Side-chain changes in a minibinder against a bacterial DUF6285 protein

The target, a bacterial DUF6285 domain-containing protein, had the sequence MPDRPDALELLEAVRGFLETEVAKGATDPRLRFRALVAANALSIAGRELVLDETSPSAEARILRELLREAPSGAPPAEEALALSWELCRRIRAGTSPSETAGAVRRIVEGKLAAASPRYLQKKR

The starting design, an 80-residue minibinder, had the sequence MSEIEELLEEVAELPEDKALLIYADLAEKYGDFANRLKFLVMIESEEDDDEEDPDAIANIALAEAEVDPEDLRRLIRKYR

Computed backbone of the complex, before any changes:
Amino acid sequence: MPDRPDALELLEAVRGFLETEVAKGATDPRLRFRALVAANALSIAGRELVLDETSPSAEARILRELLREAPSGAPPAEEALALSWELCRRIRAGTSPSETAGAVRRIVEGKLAAASPRYLQKKR
Amino acid sequence: MSEIEELLEEVAELPEDKALLIYADLAEKYGDFANRLKFLVMIESEEDDDEEDPDAIANIALAEAEVDPEDLRRLIRKYR
């Protein structure tokens, strides 16, 4: 049985406090700006918790396809990290696949779904 | 404009293969935060005439708090 409030509910409560009490109550523009930045960072974190495309599993899948590796059986975050280090080694050695820039873009676009969803709607 | 924003614009102007080298070297120190820097580079070319995206503002502010601009400056010189 999950505990209440859950992580997302906690983030939303703190975000609301920052926006409605700290930022609105601040007379110092620097404090107001920092409070609004913090509130928006909590919104980004909340989207990361619920969006699959920001997950380590999604990143690992793209990296496995790029590097032609089988699933390792490791936890997804550990696997994505190991594959990322291998990709970095290949980039520095000049042996990375020709599809590397495209795969990196797809990983970044998945992260943008949480970080800046408006950017994804402005395709160029 | 902040120092980090200026440096991200410089990375955005580099050839793709050089930008990949910068990201690879940043990942050694910053780990997953280097991925956040990649999308900041992607959005720096966005025009911003009448609305600023609060998500972009927050991401830039986080980068300013976490990233040493000298790391970016050194890597741009190294690969430019």
């Amino acid at each position: 049985m999950p505990d209440r409030p859950d992580a997302l509910e906690l983030l939303e409560a703190v975000r609301g406090f920052l926006e409605t009490e700290v930022a609105k109550g601040a007379t110092d523009p620097r404090l107001r700006f920092r409070a609004l930045v913090a509130a928006n960072a909590l919104s980004i974190a909340g989207r990361e918790l619920v969006l699959d495309e920001t997950s380590p599993s999604a990143e690992a899948r793209i990296l496995r396809e790029l590097l032609r590796e089988a699933p390792s059986g490791a936890p997804p975050a550990e696997e994505a990290l190991a594959l990322s280090w291998e990709l970095c080694r290949r980039i520095r050695a000049g042996t990375s696949p020709s599809e590397t820039a495209g795969a990196v873009r797809r990983i970044v676009e998945g992260k943008l779904a949480a970080a800046s969803p408006r950017y994804l709607q402005k395709k160029r | 404009m902040s120092e980090i924003e200026e440096l991200l614009e410089e990375v955005a102007e580099l050839p793709e293969d050089k930008a990949l080298l910068i990201y690879a070297d940043l990942a050694e120190k910053y780990g997953d935060f280097a991925n956040r820097l990649k999308f900041l580079v992607m959005i720096e070319s966005e025009e911003d005439d009448d609305e600023e995206d609060p998500d972009a503002i927050a991401n830039i502010a986080l980068a300013e708090a976490e990233v040493d601009p000298e790391d970016l400056r050194r890597l741009i010189r190294k690969y430019r």

The site was largely helical. The binder's second helix lay against target Trp85, Cys88, Ile91 and Arg92, while its fourth met target Phe33, Val37, Asn40 and Arg47. All structures and binding changes came from a computational model, and none was measured. Each mutant was made from the baseline, the best design so far, and its changes were kept only if it surpassed that baseline.

The first mutant had aspartate in place of both Glu16 and Glu28, and tyrosine in place of Glu51. Glu16 had touched target Ala101, Glu28 had packed on target Trp85 and Arg92, forming a salt bridge with the latter, and Glu51 had no steady contact. The binder was predicted to end up binding worse. No reliable pose emerged; the shorter acids may have fallen short of their partners.

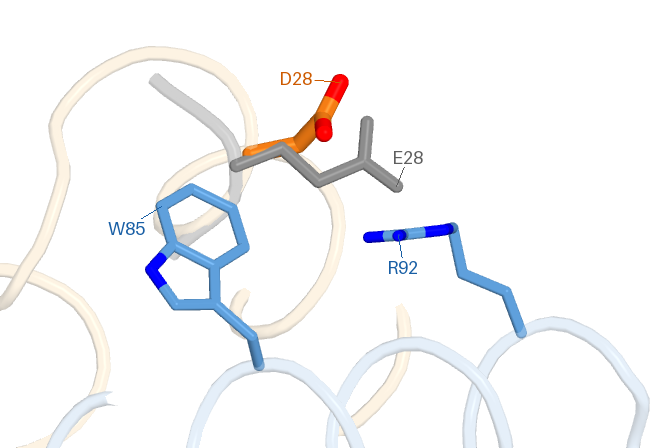
Aspartate in place of Glu28 near target Trp85 and Arg92, with the old side chain gray, the new one orange and target residues blue. Each close-up shows one of several predicted models, with close polar atoms joined by dashes; the text counts only contacts that most of the models share.

Isoleucine was next put in place of Ala24, which had nestled against target Cys88 and Ile91 and made a backbone hydrogen bond to target Arg92. Once it was introduced, the predicted interaction weakened. The model could not place the binder with confidence, suggesting too little room for a branched side chain.

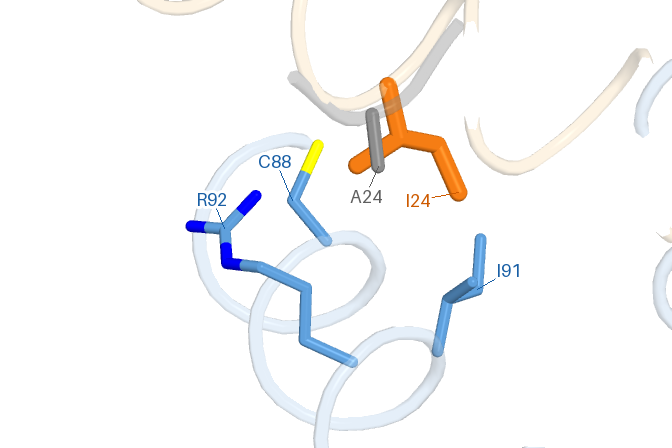
Isoleucine in place of Ala24, laid onto the baseline pose beside target Cys88, Ile91 and Arg92.

Another mutant combined asparagine in place of Phe39, valine in place of Ile43 and glutamine in place of Pro54. Only Pro54 had a steady contact, a backbone hydrogen bond to target Asn40. The computed effect was unfavorable for binding. The pose became uncertain, perhaps because proline had steadied the start of the fourth helix, although no change was isolated.

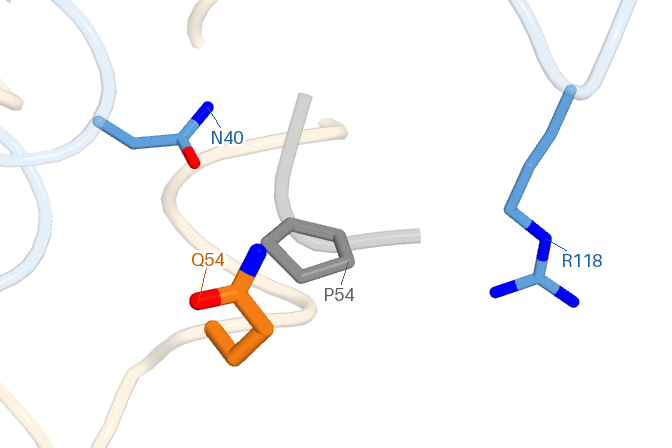
Glutamine in place of Pro54, overlaid on the baseline pose with target Asn40 and Arg118.

Arginine in place of Glu28, the partner of target Trp85 and Arg92, came with asparagine in place of Arg36 and leucine in place of Phe39, neither a steady contact. Predicted target binding was diminished. No dependable complex formed, and repulsion between the new arginine and target Arg92 was one plausible cause.

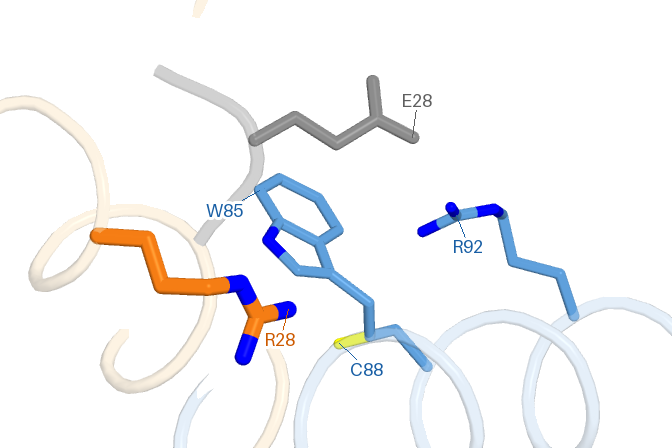
Arginine in place of Glu28, laid onto the baseline pose near target Trp85, Cys88 and Arg92.

The second helix then received aspartate in place of Leu21, glycine in place of Ala24 and glutamine in place of Asp25. Leu21 had touched target Ile91, Ala24 target Cys88, Ile91 and Arg92, and Asp25 had paired with that arginine's charge. The binder's modelled hold loosened. Its placement was unresolved, probably because nonpolar surface and a salt bridge were removed together, while glycine also tends to destabilize helices.

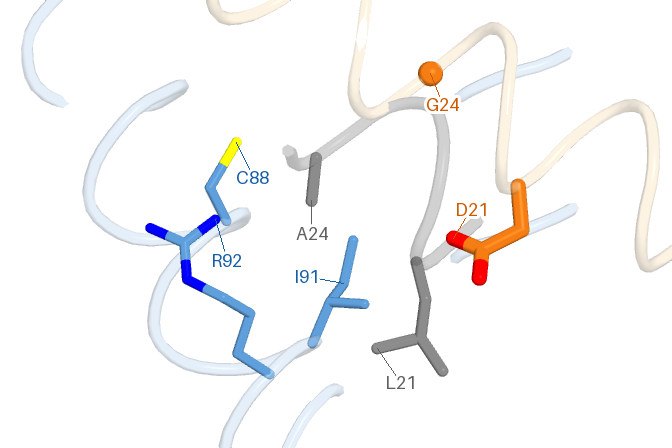
Glycine in place of Ala24 and aspartate in place of Leu21, overlaid on the baseline pose with target Cys88, Ile91 and Arg92.

In the fourth helix, lysine was put in place of Pro54, and tyrosine in place of both Asp55 and Leu62. Pro54 and Asp55 had hydrogen-bonded to target Asn40, Asp55 had also met target Arg47 and Ser116, and Leu62 had grazed target Ala41. This mutant was expected to bind worse. It lacked a credible pose, possibly reflecting added bulk and the loss of the acid facing target Arg47.

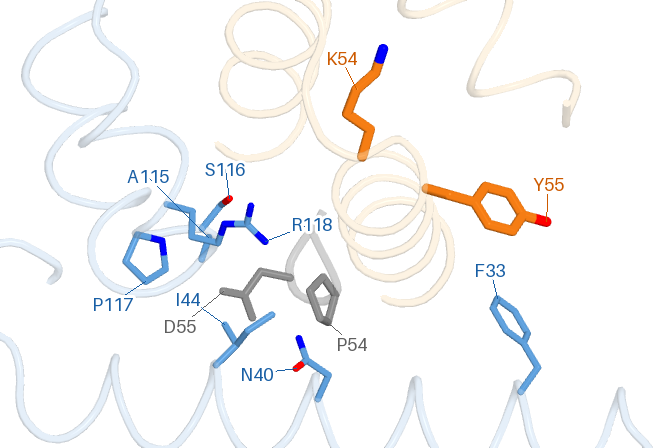
Tyrosine in place of Asp55 and lysine in place of Pro54, laid onto the baseline pose near target Asn40, Ile44 and Ser116.

Glutamine was then put in place of Phe39, a third-helix residue without a steady target contact. The predicted interaction strengthened, and this mutant became the baseline. Gln39 packed against target Val108, Lys111 and Leu112, although binder Glu28 left target Trp85. A slender, flexible side chain may have fitted this surface better than a rigid ring. The earlier asparagine and leucine were shorter, but accompanying changes obscured their effects.

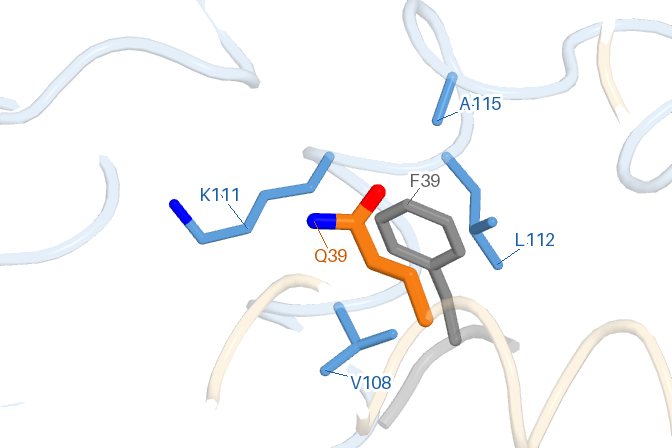
Glutamine in place of Phe39 beside target Val108, Lys111, Leu112 and Ala115.

The next mutant altered the binder's loops, with methionine in place of Asp32, glutamine in place of Glu47 and leucine in place of Asp49. Asp32 had brushed target Leu81, Glu47 had brushed target Lys122, and Asp49 had no steady partner. The computed effect was strongly favorable, and all three changes entered the baseline. Gln47 packed on target Tyr119, Met32 only grazed target Trp85, and Leu49 stayed free. Binder Phe33 gained target Leu81, Ser84 and Trp85, while binder Asp55 lost its packing on target Ala115 and Ser116. Removing three acids may have let the loops settle closer, but no single change could be credited.

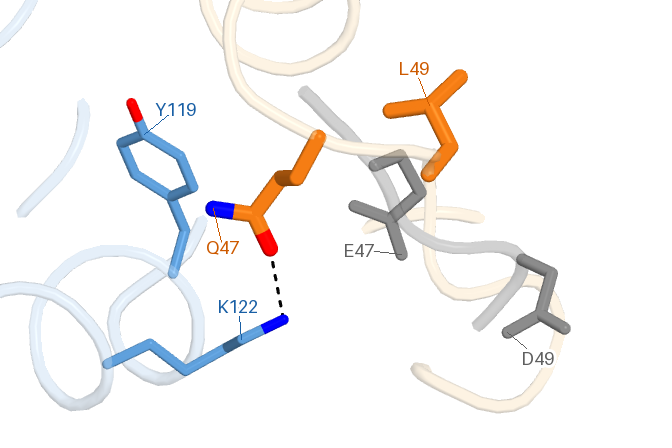
Glutamine in place of Glu47 and leucine in place of Asp49, with target Tyr119 and Lys122.

Serine in place of Glu46, lysine in place of Gln47 and phenylalanine in place of Asp53 followed. Glu46, though close to the like-charged target Glu109, had made a hydrogen bond to target Tyr119 and a salt bridge to target Lys123; Gln47 had touched target Tyr119, and Asp53 target Arg118. Predicted binding was greatly diminished. No convincing pose remained, perhaps because two acids were lost and a lysine added beside a basic stretch of the target.

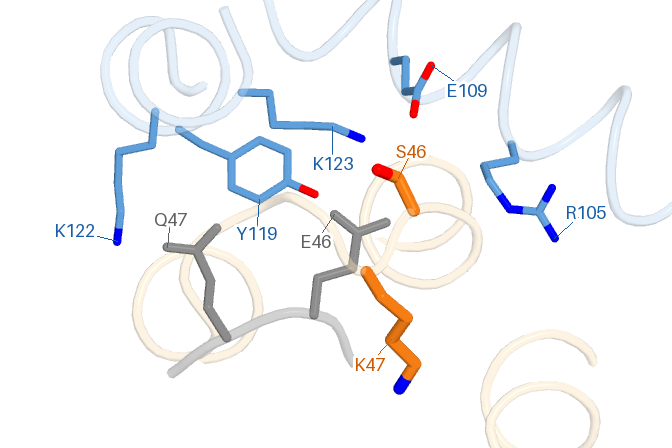
Serine in place of Glu46 and lysine in place of Gln47, overlaid on the baseline pose near target Tyr119, Lys122 and Lys123.

Isoleucine was put in place of both binder Phe33 and Met42, with leucine in place of Pro54, the partner of target Asn40. Phe33 had covered target Leu81, Ser84, Trp85 and Cys88, and Met42 target Arg105, Val108, Glu109 and Leu112. The modelled hold loosened sharply. The binder had no clear placement, and disturbed packing at any of the three positions could have been responsible.

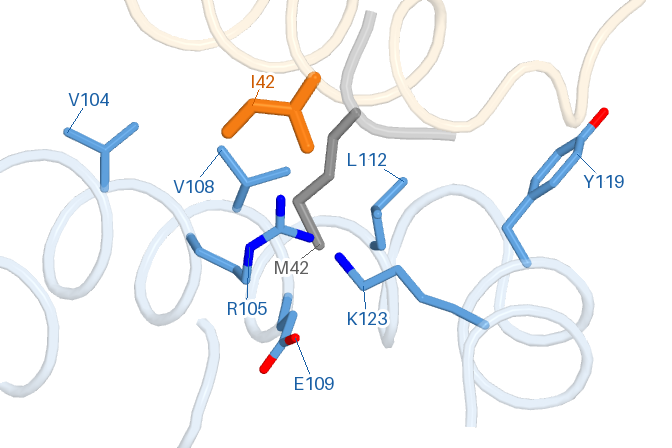
Isoleucine in place of Met42 near target Arg105, Val108, Glu109 and Leu112.

Leucine in place of Pro54 was also examined alone, at the backbone contact with target Asn40. The binder was predicted to bind far worse. This change was enough to leave the pose undetermined. Since leucine retains the backbone carbonyl, proline's compact shape or rigidity probably mattered more than the hydrogen bond itself.

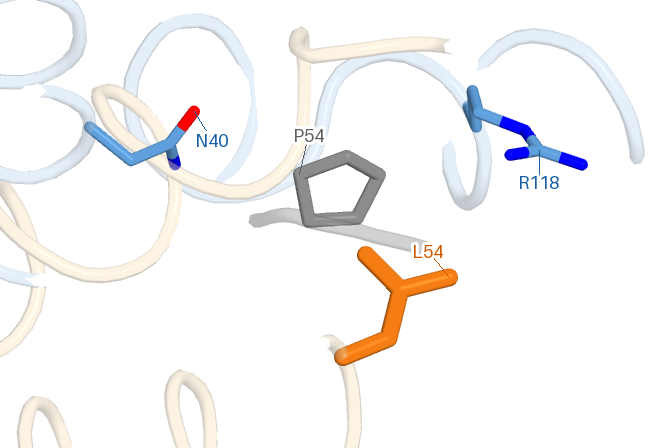
Leucine in place of Pro54, laid onto the baseline pose with target Asn40 and Arg118.

A further mutant had tyrosine in place of both Glu16 and Ala27, and glutamate in place of Asp55. Glu16 had engaged target Ala101 and Arg105, Ala27 target Trp85, and Asp55 target Asn40 and Arg47. The predicted interaction weakened markedly. No trustworthy pose was found; the rings may have crowded the interface and cost the salt bridge to target Arg105, or the longer acid may have been misaligned.

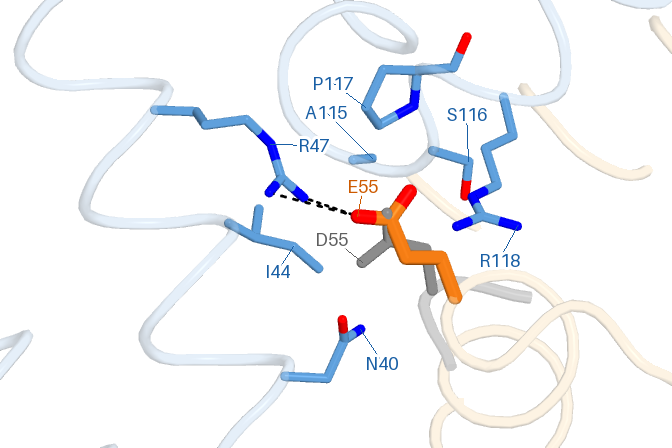
Glutamate in place of Asp55 near target Asn40, Ile44 and Arg47.

Tyrosine was next put in place of Pro54, again beside target Asn40. The computed effect was strongly unfavorable. The model settled on no arrangement, as with glutamine, lysine and leucine here, which suggested a need for proline itself rather than for a particular polarity.

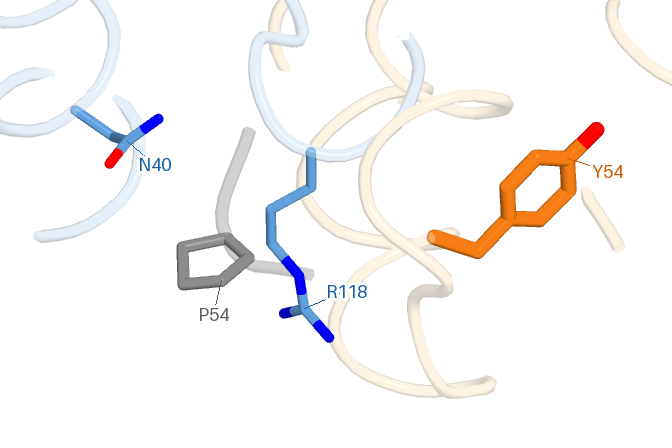
Tyrosine in place of Pro54, overlaid on the baseline pose with target Asn40 and Arg118.

Asparagine in place of Leu21 was combined with glutamine in place of Ala58 and aspartate in place of Asn59. Leu21 had rested on target Ile91 and Ala58 on target Asn40, while Asn59 had hydrogen-bonded to target Ser116 and the backbone of target Ala115. Predicted binding fell steeply. The pose was again in doubt; lost nonpolar packing, crowding and aspartate's inability to donate a hydrogen bond were all candidate causes.

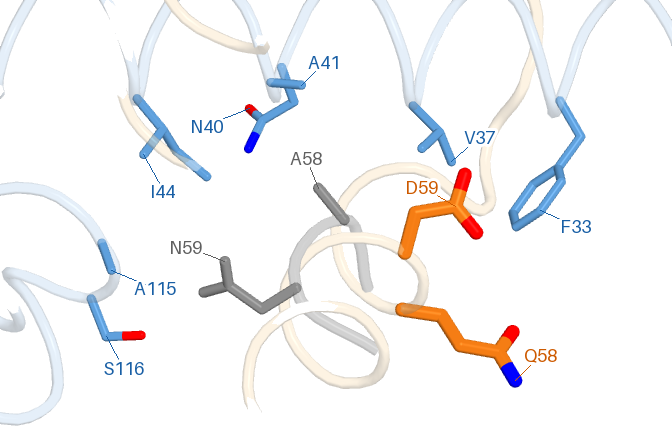
Aspartate in place of Asn59 and glutamine in place of Ala58, laid onto the baseline pose near target Asn40, Ala115 and Ser116.

Tyrosine in place of Asn35, methionine in place of Gln39 and valine in place of Ala61 came next. The original residues had touched target Lys111, target Val108 and Leu112, and target Val37, respectively. The modelled hold loosened greatly. Yet those contacts survived, with Tyr35 adding target Ile107 and Met39 adding target Ala115. Elsewhere, binder Asp25 lost its salt bridge to target Arg92, Ala24 traded packing on that arginine for a backbone hydrogen bond, Ala27 left target Trp85, and Asp55 regained target Ser116. The larger side chains may have shifted the binder at the second helix's expense.

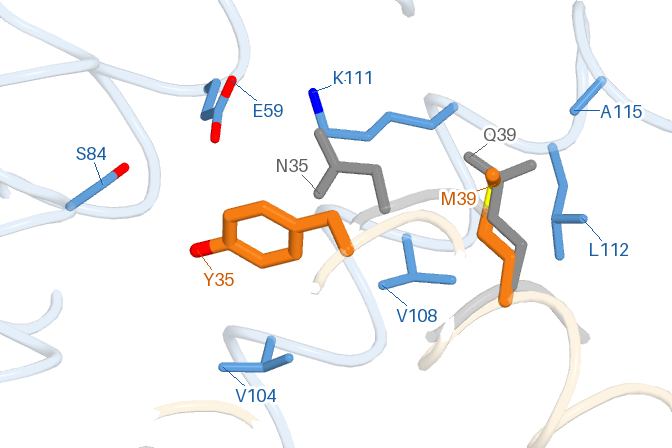
Methionine in place of Gln39 and tyrosine in place of Asn35, near target Val108, Lys111, Leu112 and Ala115.

Another mutant carried alanine in place of Met42, proline in place of Glu46 and glutamate in place of Asp55. Met42 had packed around target Val108 and Leu112, Glu46 had bonded to target Tyr119 and Lys123, and Asp55 to target Asn40 and Arg47. The binder was expected to bind much worse. It could not be positioned reliably, plausibly because alanine left a gap and proline distorted the third helix while removing its polar contacts.

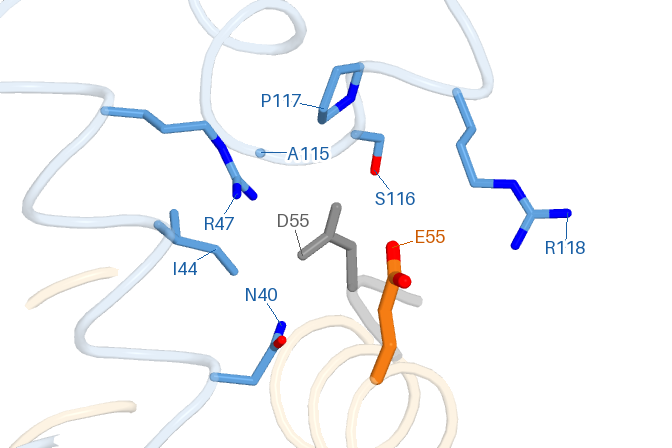
Glutamate in place of Asp55, overlaid on the baseline pose near target Asn40, Ile44 and Arg47.

Isoleucine in place of Met42, which had spanned target Arg105, Val108, Glu109 and Leu112, was then tested alone. The predicted interaction weakened. Ile42 reached only the first two. Binder Glu16 also lost its salt bridge to target Arg105, and binder Phe33 left target Leu81 and Ser84, though binder Ala61 gained target Phe33. Methionine's long, unbranched chain apparently reached surface that shorter residues could not.

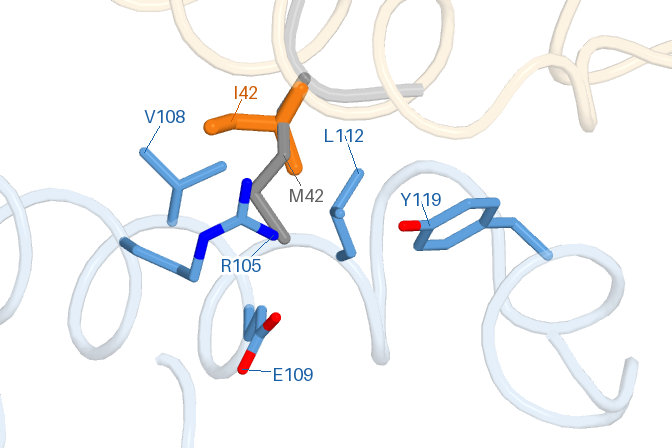
Isoleucine in place of Met42 beside target Arg105, Val108, Glu109 and Leu112.

The best design overall carried Met32, Gln39, Gln47 and Leu49. It was predicted to bind far better than the start, with a confidently modelled interface, and had the sequence MSEIEELLEEVAELPEDKALLIYADLAEKYGMFANRLKQLVMIESEQDLDEEDPDAIANIALAEAEVDPEDLRRLIRKYR

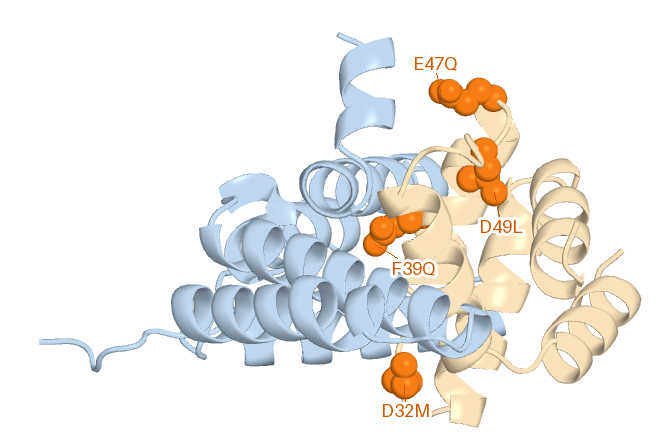
The whole final complex, with the target pale blue, the binder pale orange and side chains differing from the start as orange spheres.

Overall, the predictions favored close packing bordered by complementary charges. Single changes gave the firmest evidence: a small alanine at binder position 24 against target Cys88 and Ile91, glutamine at 39 and a long methionine at 42 against target Val108 and Leu112, and proline at 54 beside target Asn40.

Contacts and combined changes further suggested keeping binder Leu20 and Leu21 on target Ile91, binder Phe33 on target Trp85, Gln47 on target Tyr119, and a hydrogen-bond donor at 59 for the backbone of target Ala115. Binder acids suited the target's basic residues: Glu16 for Arg105, Asp25 and Glu28 for Arg92, Glu46 for Lys123 and Asp55 for Arg47. Acids at binder positions 32, 47 and 49 were better removed, at least as a group. The predictions disfavored replacing Pro54, enlarging Ala24, shortening Met42 and, less certainly, disturbing the paired acids or adding bulk merely to gain contacts.